# Mutating a nanobody against a bacterial methyltransferase domain

Our target was a bacterial methylated-DNA-[protein]-cysteine S-methyltransferase DNA binding domain-containing protein.

Target sequence: MQPFTERVVAIIQSIPAGKVMTYGQIAAMAGSPRGARQVVRILHAMSGKYGLPWHRVVNAKGEIAIGNEGGELQRAFLQAEGVEAGAGGRIDLQLYQL

Starting nanobody, numbered sequentially along the chain: QLQLVESGGGLVQPGGSLRLSCEASGFTSSITITGWYRQAPGKQRELVAFIMNDGLEVYADSVKGRFTISRDNAKNTVYLQMNSLRPEDTAIYYCAKLQFSDDGGSRGFEFYWGKGTPVTVSS

A model of the two together, with the target as the first chain:
Amino acid sequence: MQPFTERVVAIIQSIPAGKVMTYGQIAAMAGSPRGARQVVRILHAMSGKYGLPWHRVVNAKGEIAIGNEGGELQRAFLQAEGVEAGAGGRIDLQLYQL
Amino acid sequence: QLQLVESGGGLVQPGGSLRLSCEASGFTSSITITGWYRQAPGKQRELVAFIMNDGLEVYADSVKGRFTISRDNAKNTVYLQMNSLRPEDTAIYYCAKLQFSDDGGSRGFEFYWGKGTPVTVSS
């Protein structure tokens, strides 16, 4: 496993229930501040294999997909952990971002 | 190559019970993030129940306390036990599996859908 990939996986695994992180935040913490797209690719490739808490990762605006079954599911899992989406389906990053 | 096959739907009177099954085939991995959506005529498809790899279960408010999701990983099968059925539960019930792809981007979250099993709750 590439060192960046290993760091990204470890960071995502560490996100506790009730908190979220953004793709850019994870990329910066893993050593590549411009690596948000690579974090997305890693999350998608590794979530099944490592059982990653993928639902705890959101974009820089705190958005989950609205009117989309995947976004509905992500919101439902976050809600079960006490993370409520605000108006427009956005997660309040000031409240929930780790 | 991936296939989800639902069974157990039918006609039932209000207050009755049904058990839906969803068998996965063609997957190289176990049943992971799998569950049920439903779609009533003229309405949007809505979440019913889902189970995550770590055992976290989520339910729509309208079914909490009446429906129970479970899985048997050895059989690659997910079940939905539906009790105290109401006419409002009438819908086509779809098994769904959330799959991650290697292409990156937000479009890497793909649902695989079964063909659906109809449930009608009527006297």

Every structure here was computed rather than measured, so please take each effect on binding as a prediction too.

## 1. Mutant M52->Q

We began in the binder's CDR2 loop with M52->Q, which ranked higher than the starting design. The methionine had rested against the target's W54 and F77. Glutamine kept both contacts and added hydrogen bonds to target W54 and H55. Elsewhere, binder F109 reached target A65, while binder F111 let go of target L73.

Glutamine is about as long as methionine but ends in an amide, so it probably satisfied polar groups beside those aromatic rings while filling similar space. This mutant became the reference, the best design so far and the base for further mutations.

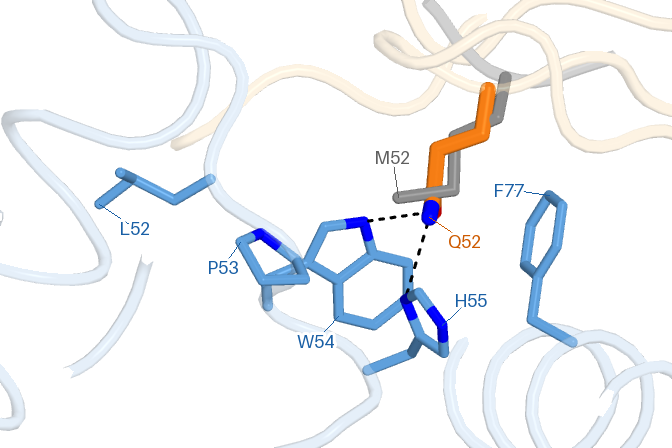
M52->Q beside target W54, H55 and F77, with the old side chain in gray, the new one in orange and the target's residues in blue. Each close-up shows one of several predicted models, with close polar atoms joined by dashes; a bond that most other predictions lack is treated as absent in the text.

## 2. Mutant Q52->L

At the same position, Q52->L was predicted to be damaging. Leucine lay against target H55 and F77, but it lost both hydrogen bonds and the contact with W54. With methionine and leucine both ranking below glutamine, we can infer that this spot rewarded a polar tip over purely hydrophobic bulk. The glutamine stayed.

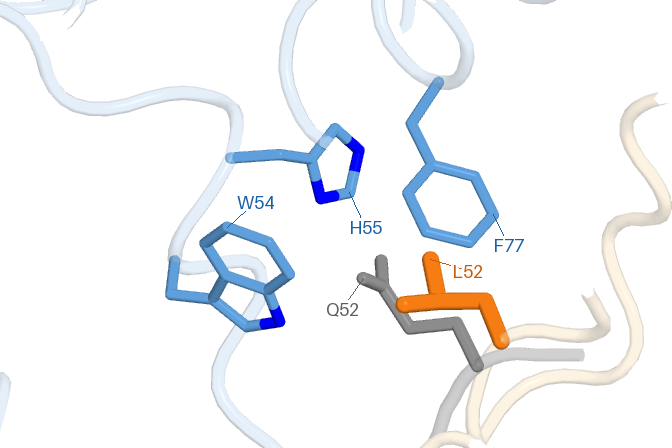
Q52->L with target residues W54, H55 and F77.

## 3. Mutant N53->S

One step along CDR2, N53->S was predicted to be tolerated, with no clear gain. Asparagine had formed a hydrogen bond to the backbone of target S47 and leaned on the loop at G51. The shorter serine kept only the G51 contact, which suggests that the bond was worth little here. The reference did not change.

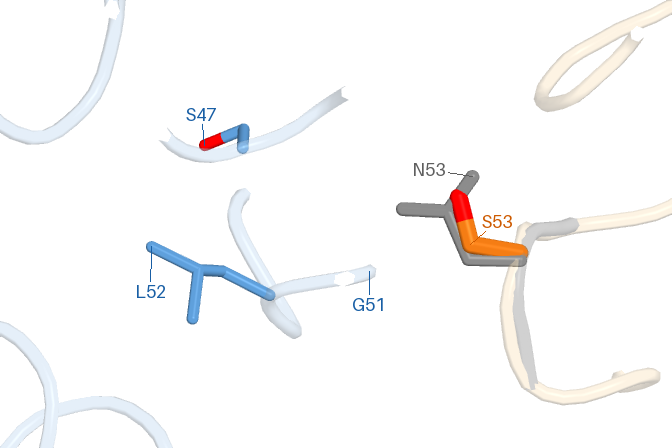
N53->S near the target's S47, G51 and L52.

## 4. Mutant F100->Y

In CDR3, the F100->Y mutant was predicted to bind worse, and it was set aside. Phenylalanine had nestled among target H44, S47 and W54. Tyrosine met H44 and A45 instead, leaving S47 and W54 behind. The two side chains differ by just a hydroxyl, so a plausible reading is that this group fitted poorly and displaced the ring.

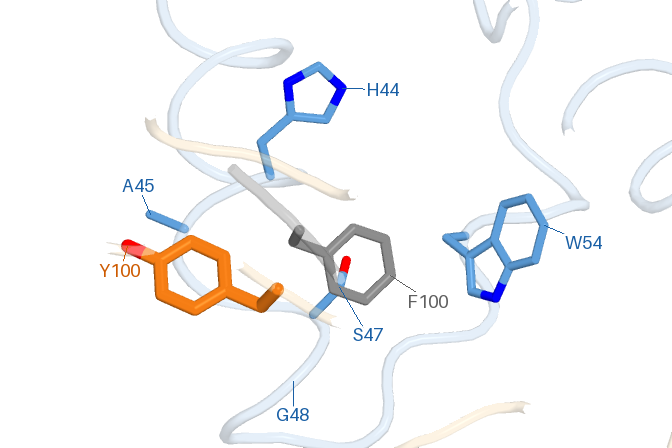
F100->Y among target H44, A45, S47 and W54.

## 5. Mutant F109->R

Further along CDR3, F109->R ranked level with the reference. The ring had touched target H44, W54 and A65. Arginine kept W54, gave up the other two and made a hydrogen bond to target Q74. Its flat guanidinium group can both lie against aromatic rings and donate hydrogen bonds, so the new bond may have offset the lost packing. F109 was retained.

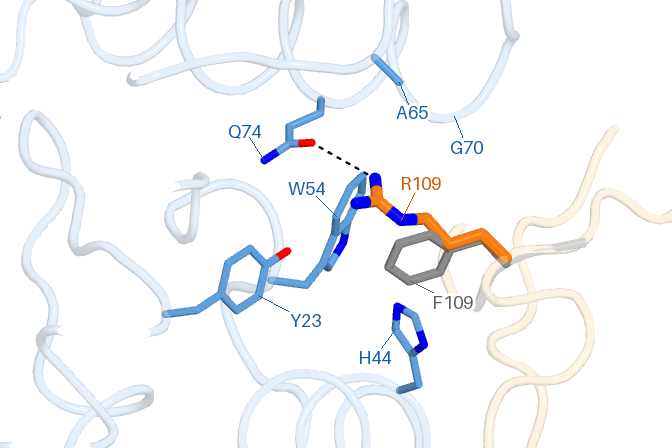
F109->R with target H44, W54, A65 and Q74.

## 6. Mutant R107->L

R107->L, also in CDR3, was predicted to be advantageous. Arginine had only grazed target H44. Leucine settled against target L43, H44 and W54, and its backbone formed a hydrogen bond to Y23. Other residues responded too: binder R45 gained a salt bridge with target E69, and the backbone of binder F100 bonded to target H44, although binder F109 lost target A65.

A compact nonpolar side chain probably suited this largely hydrophobic patch better than a long charged one, and helped the rest of the binder settle. This became the new reference.

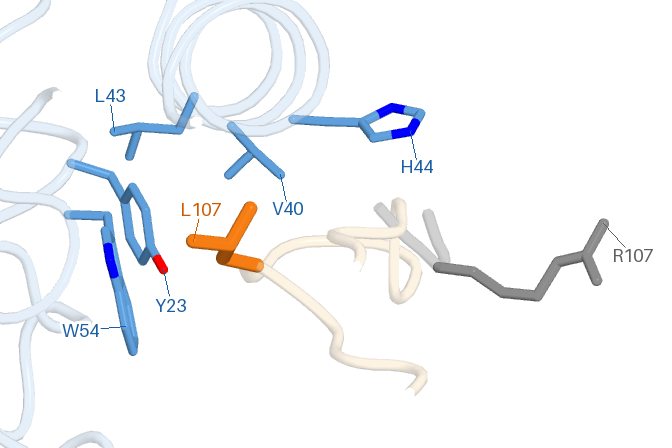
R107->L beside target Y23, L43, H44 and W54, with the old binder superimposed on the new pose.

## 7. Mutant F100->M

Back at binder position 100, F100->M ranked lower and was not kept. Methionine preserved the backbone hydrogen bond to target H44 and the contacts with S47 and W54, but neither it nor binder L107 now packed against H44. Binder N53 gained a hydrogen bond to the backbone of target L52. A flexible chain may have filled this space less well than a rigid ring, though the contacts alone did not establish that.

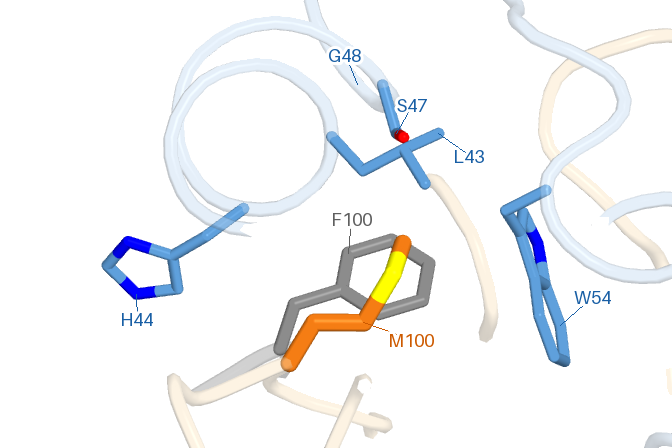
F100->M with the target's H44, S47 and W54.

## 8. Mutant N53->S/S101->T

The pair N53->S/S101->T, in CDR2 and CDR3, was predicted to be helpful, and both mutations entered the reference. By now binder N53 was bonding to the backbone of target G48. Serine kept that bond but dropped the contact with G51. Binder position 101 only brushed target H44, before and after, and binder L56 lost touch with target E81.

These contacts did not explain the gain. You will recall that N53->S alone made no difference, but that was in an earlier reference, so we cannot credit either mutation separately.

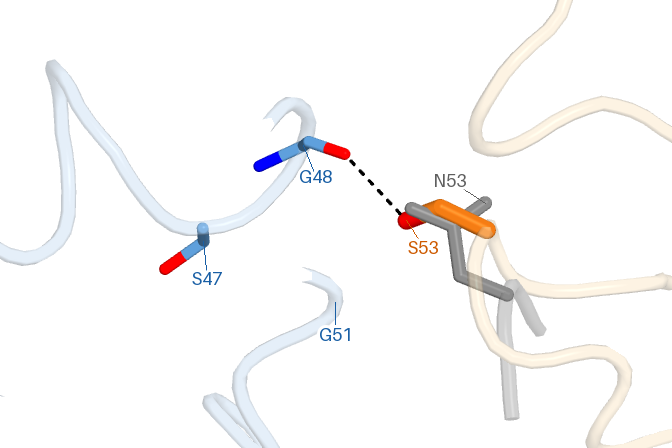
The N53->S mutation of the pair, near target S47, G48 and G51.

## 9. Mutant S106->F

The CDR3 mutation S106->F was predicted to be harmful. Serine had made glancing contact with target Y23, V40 and N59. Phenylalanine, for all its size, merely skimmed Y23 and V40. It apparently found no pocket in which to bury its ring, although such faint contacts left the cause uncertain. Serine remained in place.

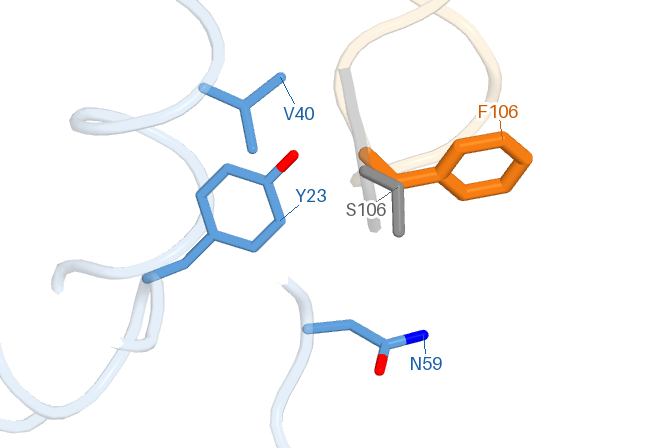
S106->F alongside target Y23, V40 and N59.

## 10. Mutant D54->S

With D54->S in CDR2, the binder was predicted to bind better. The aspartate had no lasting contact with the target, and serine only just reached target G51. Meanwhile binder L107 lost its contact with target W54, so the contacts offered no clear explanation. Perhaps it helped to remove an unpaired charge from the edge of the interface. The mutation was carried forward into the reference.

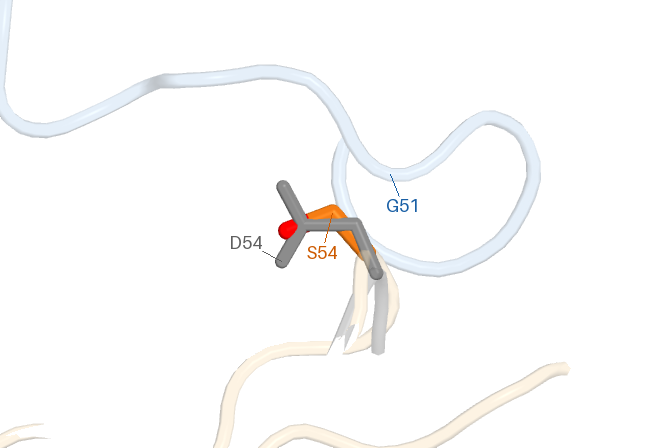
D54->S next to target G51.

## 11. Mutant G105->D

G105->D, in the middle of CDR3, ranked about the same as the reference. Glycine had lightly touched target Y23, R37 and V40, whereas aspartate formed a salt bridge with R37. Why would that bring no gain? Charged groups give up some favorable contact with water when they pair, and the two effects may have cancelled. Glycine was kept.

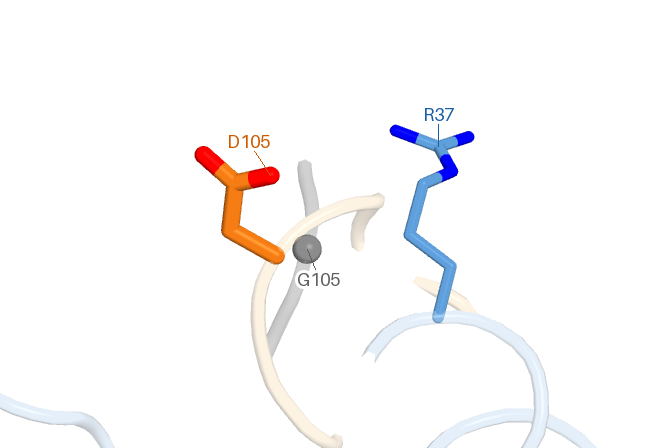
G105->D with target R37.

## 12. Mutant F100->L

The F100->L mutation was predicted to be harmless, though it did not replace the reference. Leucine kept the backbone bond to target H44 and the contact with W54, but stopped packing against H44 and S47. Binder D102 gained target V40, binder L107 traded target H44 for W54, and binder Y37 lost its bond to the backbone of target E69.

Notice that methionine had also lost the H44 packing, so that loss alone cannot explain its lower rank. Leucine's branched shape, or the new contacts nearby, may have compensated.

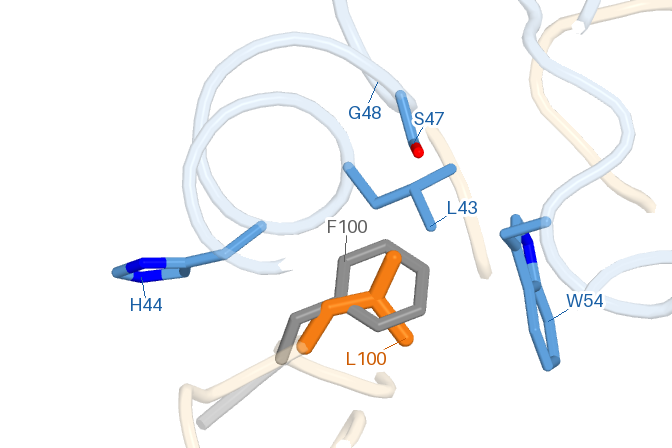
F100->L among target L43, H44, S47 and W54.

## 13. Mutant E57->I/G105->D

Together, E57->I in CDR2 and G105->D in CDR3 left the ranking essentially unchanged. The aspartate again paired with target R37, while isoleucine, like the glutamate before it, hardly reached target F77. Once more the salt bridge appeared without a predicted benefit, and neither mutation was adopted.

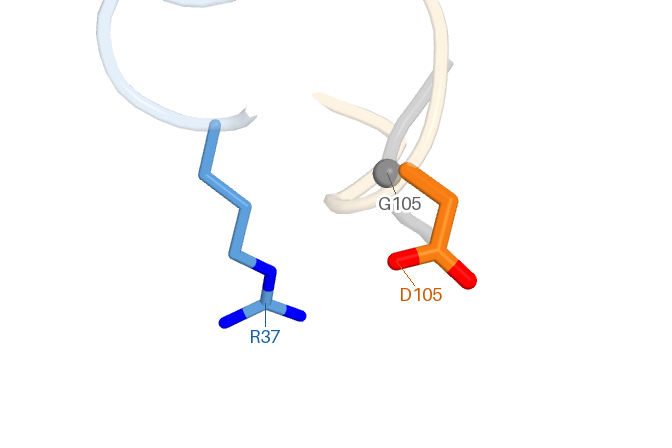
The G105->D mutation of the pair, beside target R37.

## 14. Mutant F109->Y

In CDR3, F109->Y was predicted to be tolerated, ranking alongside the reference. Tyrosine preserved the ring's contacts with target W54 and G70, added G71 and formed a hydrogen bond to Q74. Arginine had reached Q74 from this position too, also without a gain, so that bond seemed to add little. All three side chains touched W54, which may have mattered more. Phenylalanine stayed.

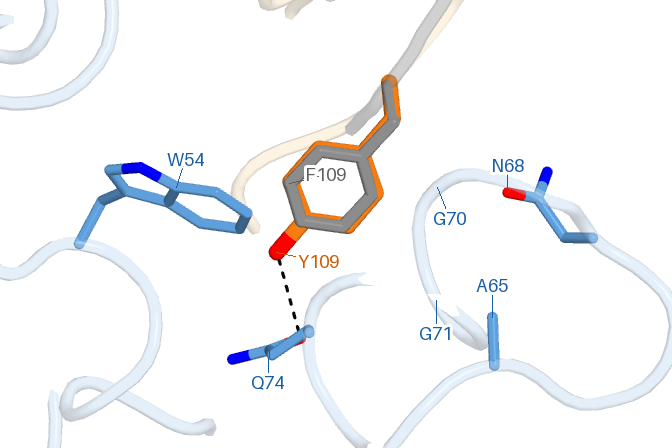
F109->Y with target W54, G70, G71 and Q74.

## 15. Mutant E57->I

On its own, E57->I ranked neither higher nor lower, and the reference stood. Both side chains made only marginal contact with target F77. When an acid can give way to a branched hydrocarbon with so little effect, the position probably contributes little to the interface.

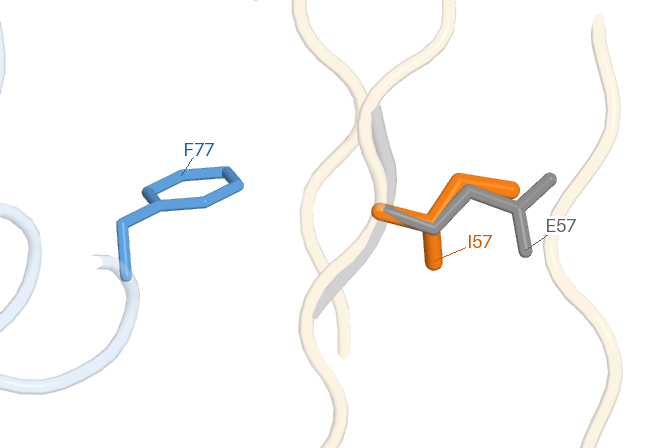
E57->I near target F77.

## 16. Mutant I31->M/G105->I

The double mutation I31->M/G105->I, spanning CDR1 and CDR3, was predicted to be harmless but no improvement. Neither residue at binder position 31 engaged the target consistently. Isoleucine at 105 grazed target Y23 and V40, as glycine had, and no longer brushed R37. The added hydrophobic surface seemed to find little to cover, and both mutations were left behind.

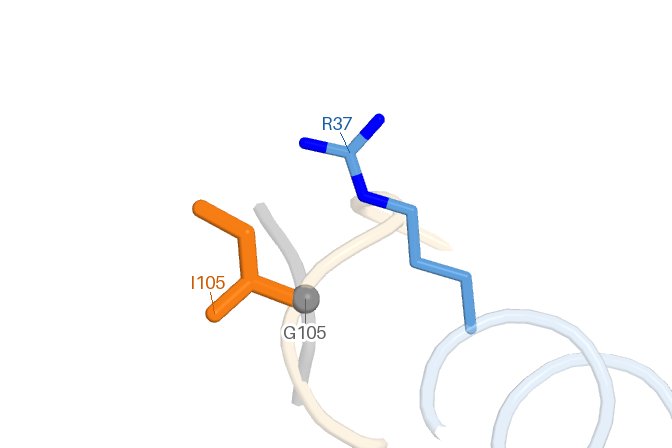
The G105->I mutation of the pair, with target R37.

## 17. Mutant F100->R

The CDR3 mutant F100->R was predicted to bind far worse and was discarded. Arginine kept the backbone bond to target H44 and the W54 contact, and added a hydrogen bond to Y23, but it lost the packing against H44 and S47. Binder Q99 and D102 picked up target H44 and V40, respectively, while binder L107 lost target H44 and binder F111 lost target L73.

Leucine had shed much of the same packing without harm. The likelier problem was therefore a long, charged side chain entering a largely nonpolar site with no salt bridge to repay the cost.

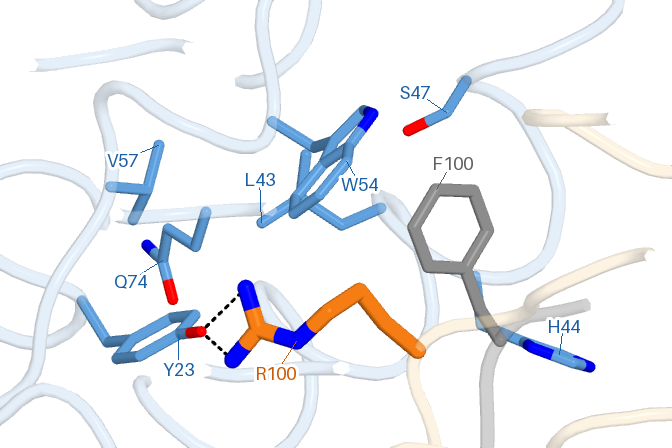
F100->R among target Y23, L43, H44, S47 and W54.

## What the predictions favored

The best design overall was mutant 10, which carried M52->Q/N53->S/D54->S/S101->T/R107->L. It ranked far higher than the starting nanobody, and its interface was modelled with confidence.

Final sequence: QLQLVESGGGLVQPGGSLRLSCEASGFTSSITITGWYRQAPGKQRELVAFIQSSGLEVYADSVKGRFTISRDNAKNTVYLQMNSLRPEDTAIYYCAKLQFTDDGGSLGFEFYWGKGTPVTVSS

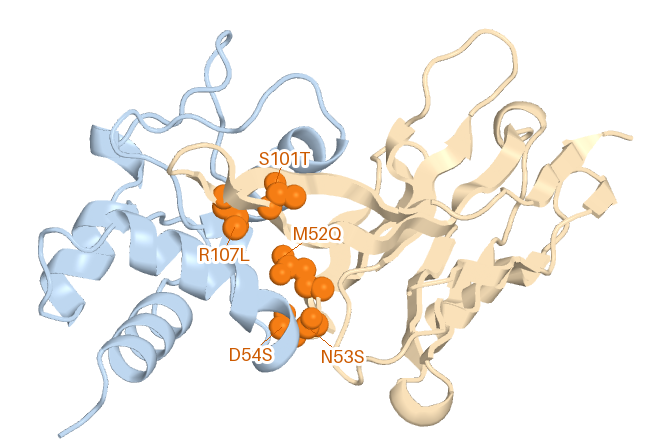
The whole final complex, with the target in pale blue, the binder in pale orange and the side chains that differ from the start as orange spheres.

So what did this target want? The predictions favored hydrophobic cover around target W54, supplied by binder I33, L98, F100 and F109. Binder L47, F50, V58 and F111 covered the helical face bearing target L73, A76 and F77. Target E69 was held by a hydrogen bond from binder Y37 to its backbone, a salt bridge with binder R45, and packing from binder F111 and W113.

Within that frame, the predictions favored glutamine at binder position 52, where it could both pack and form hydrogen bonds, and leucine at 107, against target Y23, L43 and H44. Binder position 100 did best with phenylalanine or leucine, while 109 accepted phenylalanine, tyrosine or arginine. At the binder's margins, small uncharged residues were favored: serine at 54, and serine at 53 together with threonine at 101.

The choices to avoid in the binder were methionine or leucine at 52, phenylalanine at 106, and tyrosine, methionine or above all arginine at 100. Extra polar links to target R37 or Q74 brought no predicted gain, so a new bond was worth judging by where it sat and what it displaced.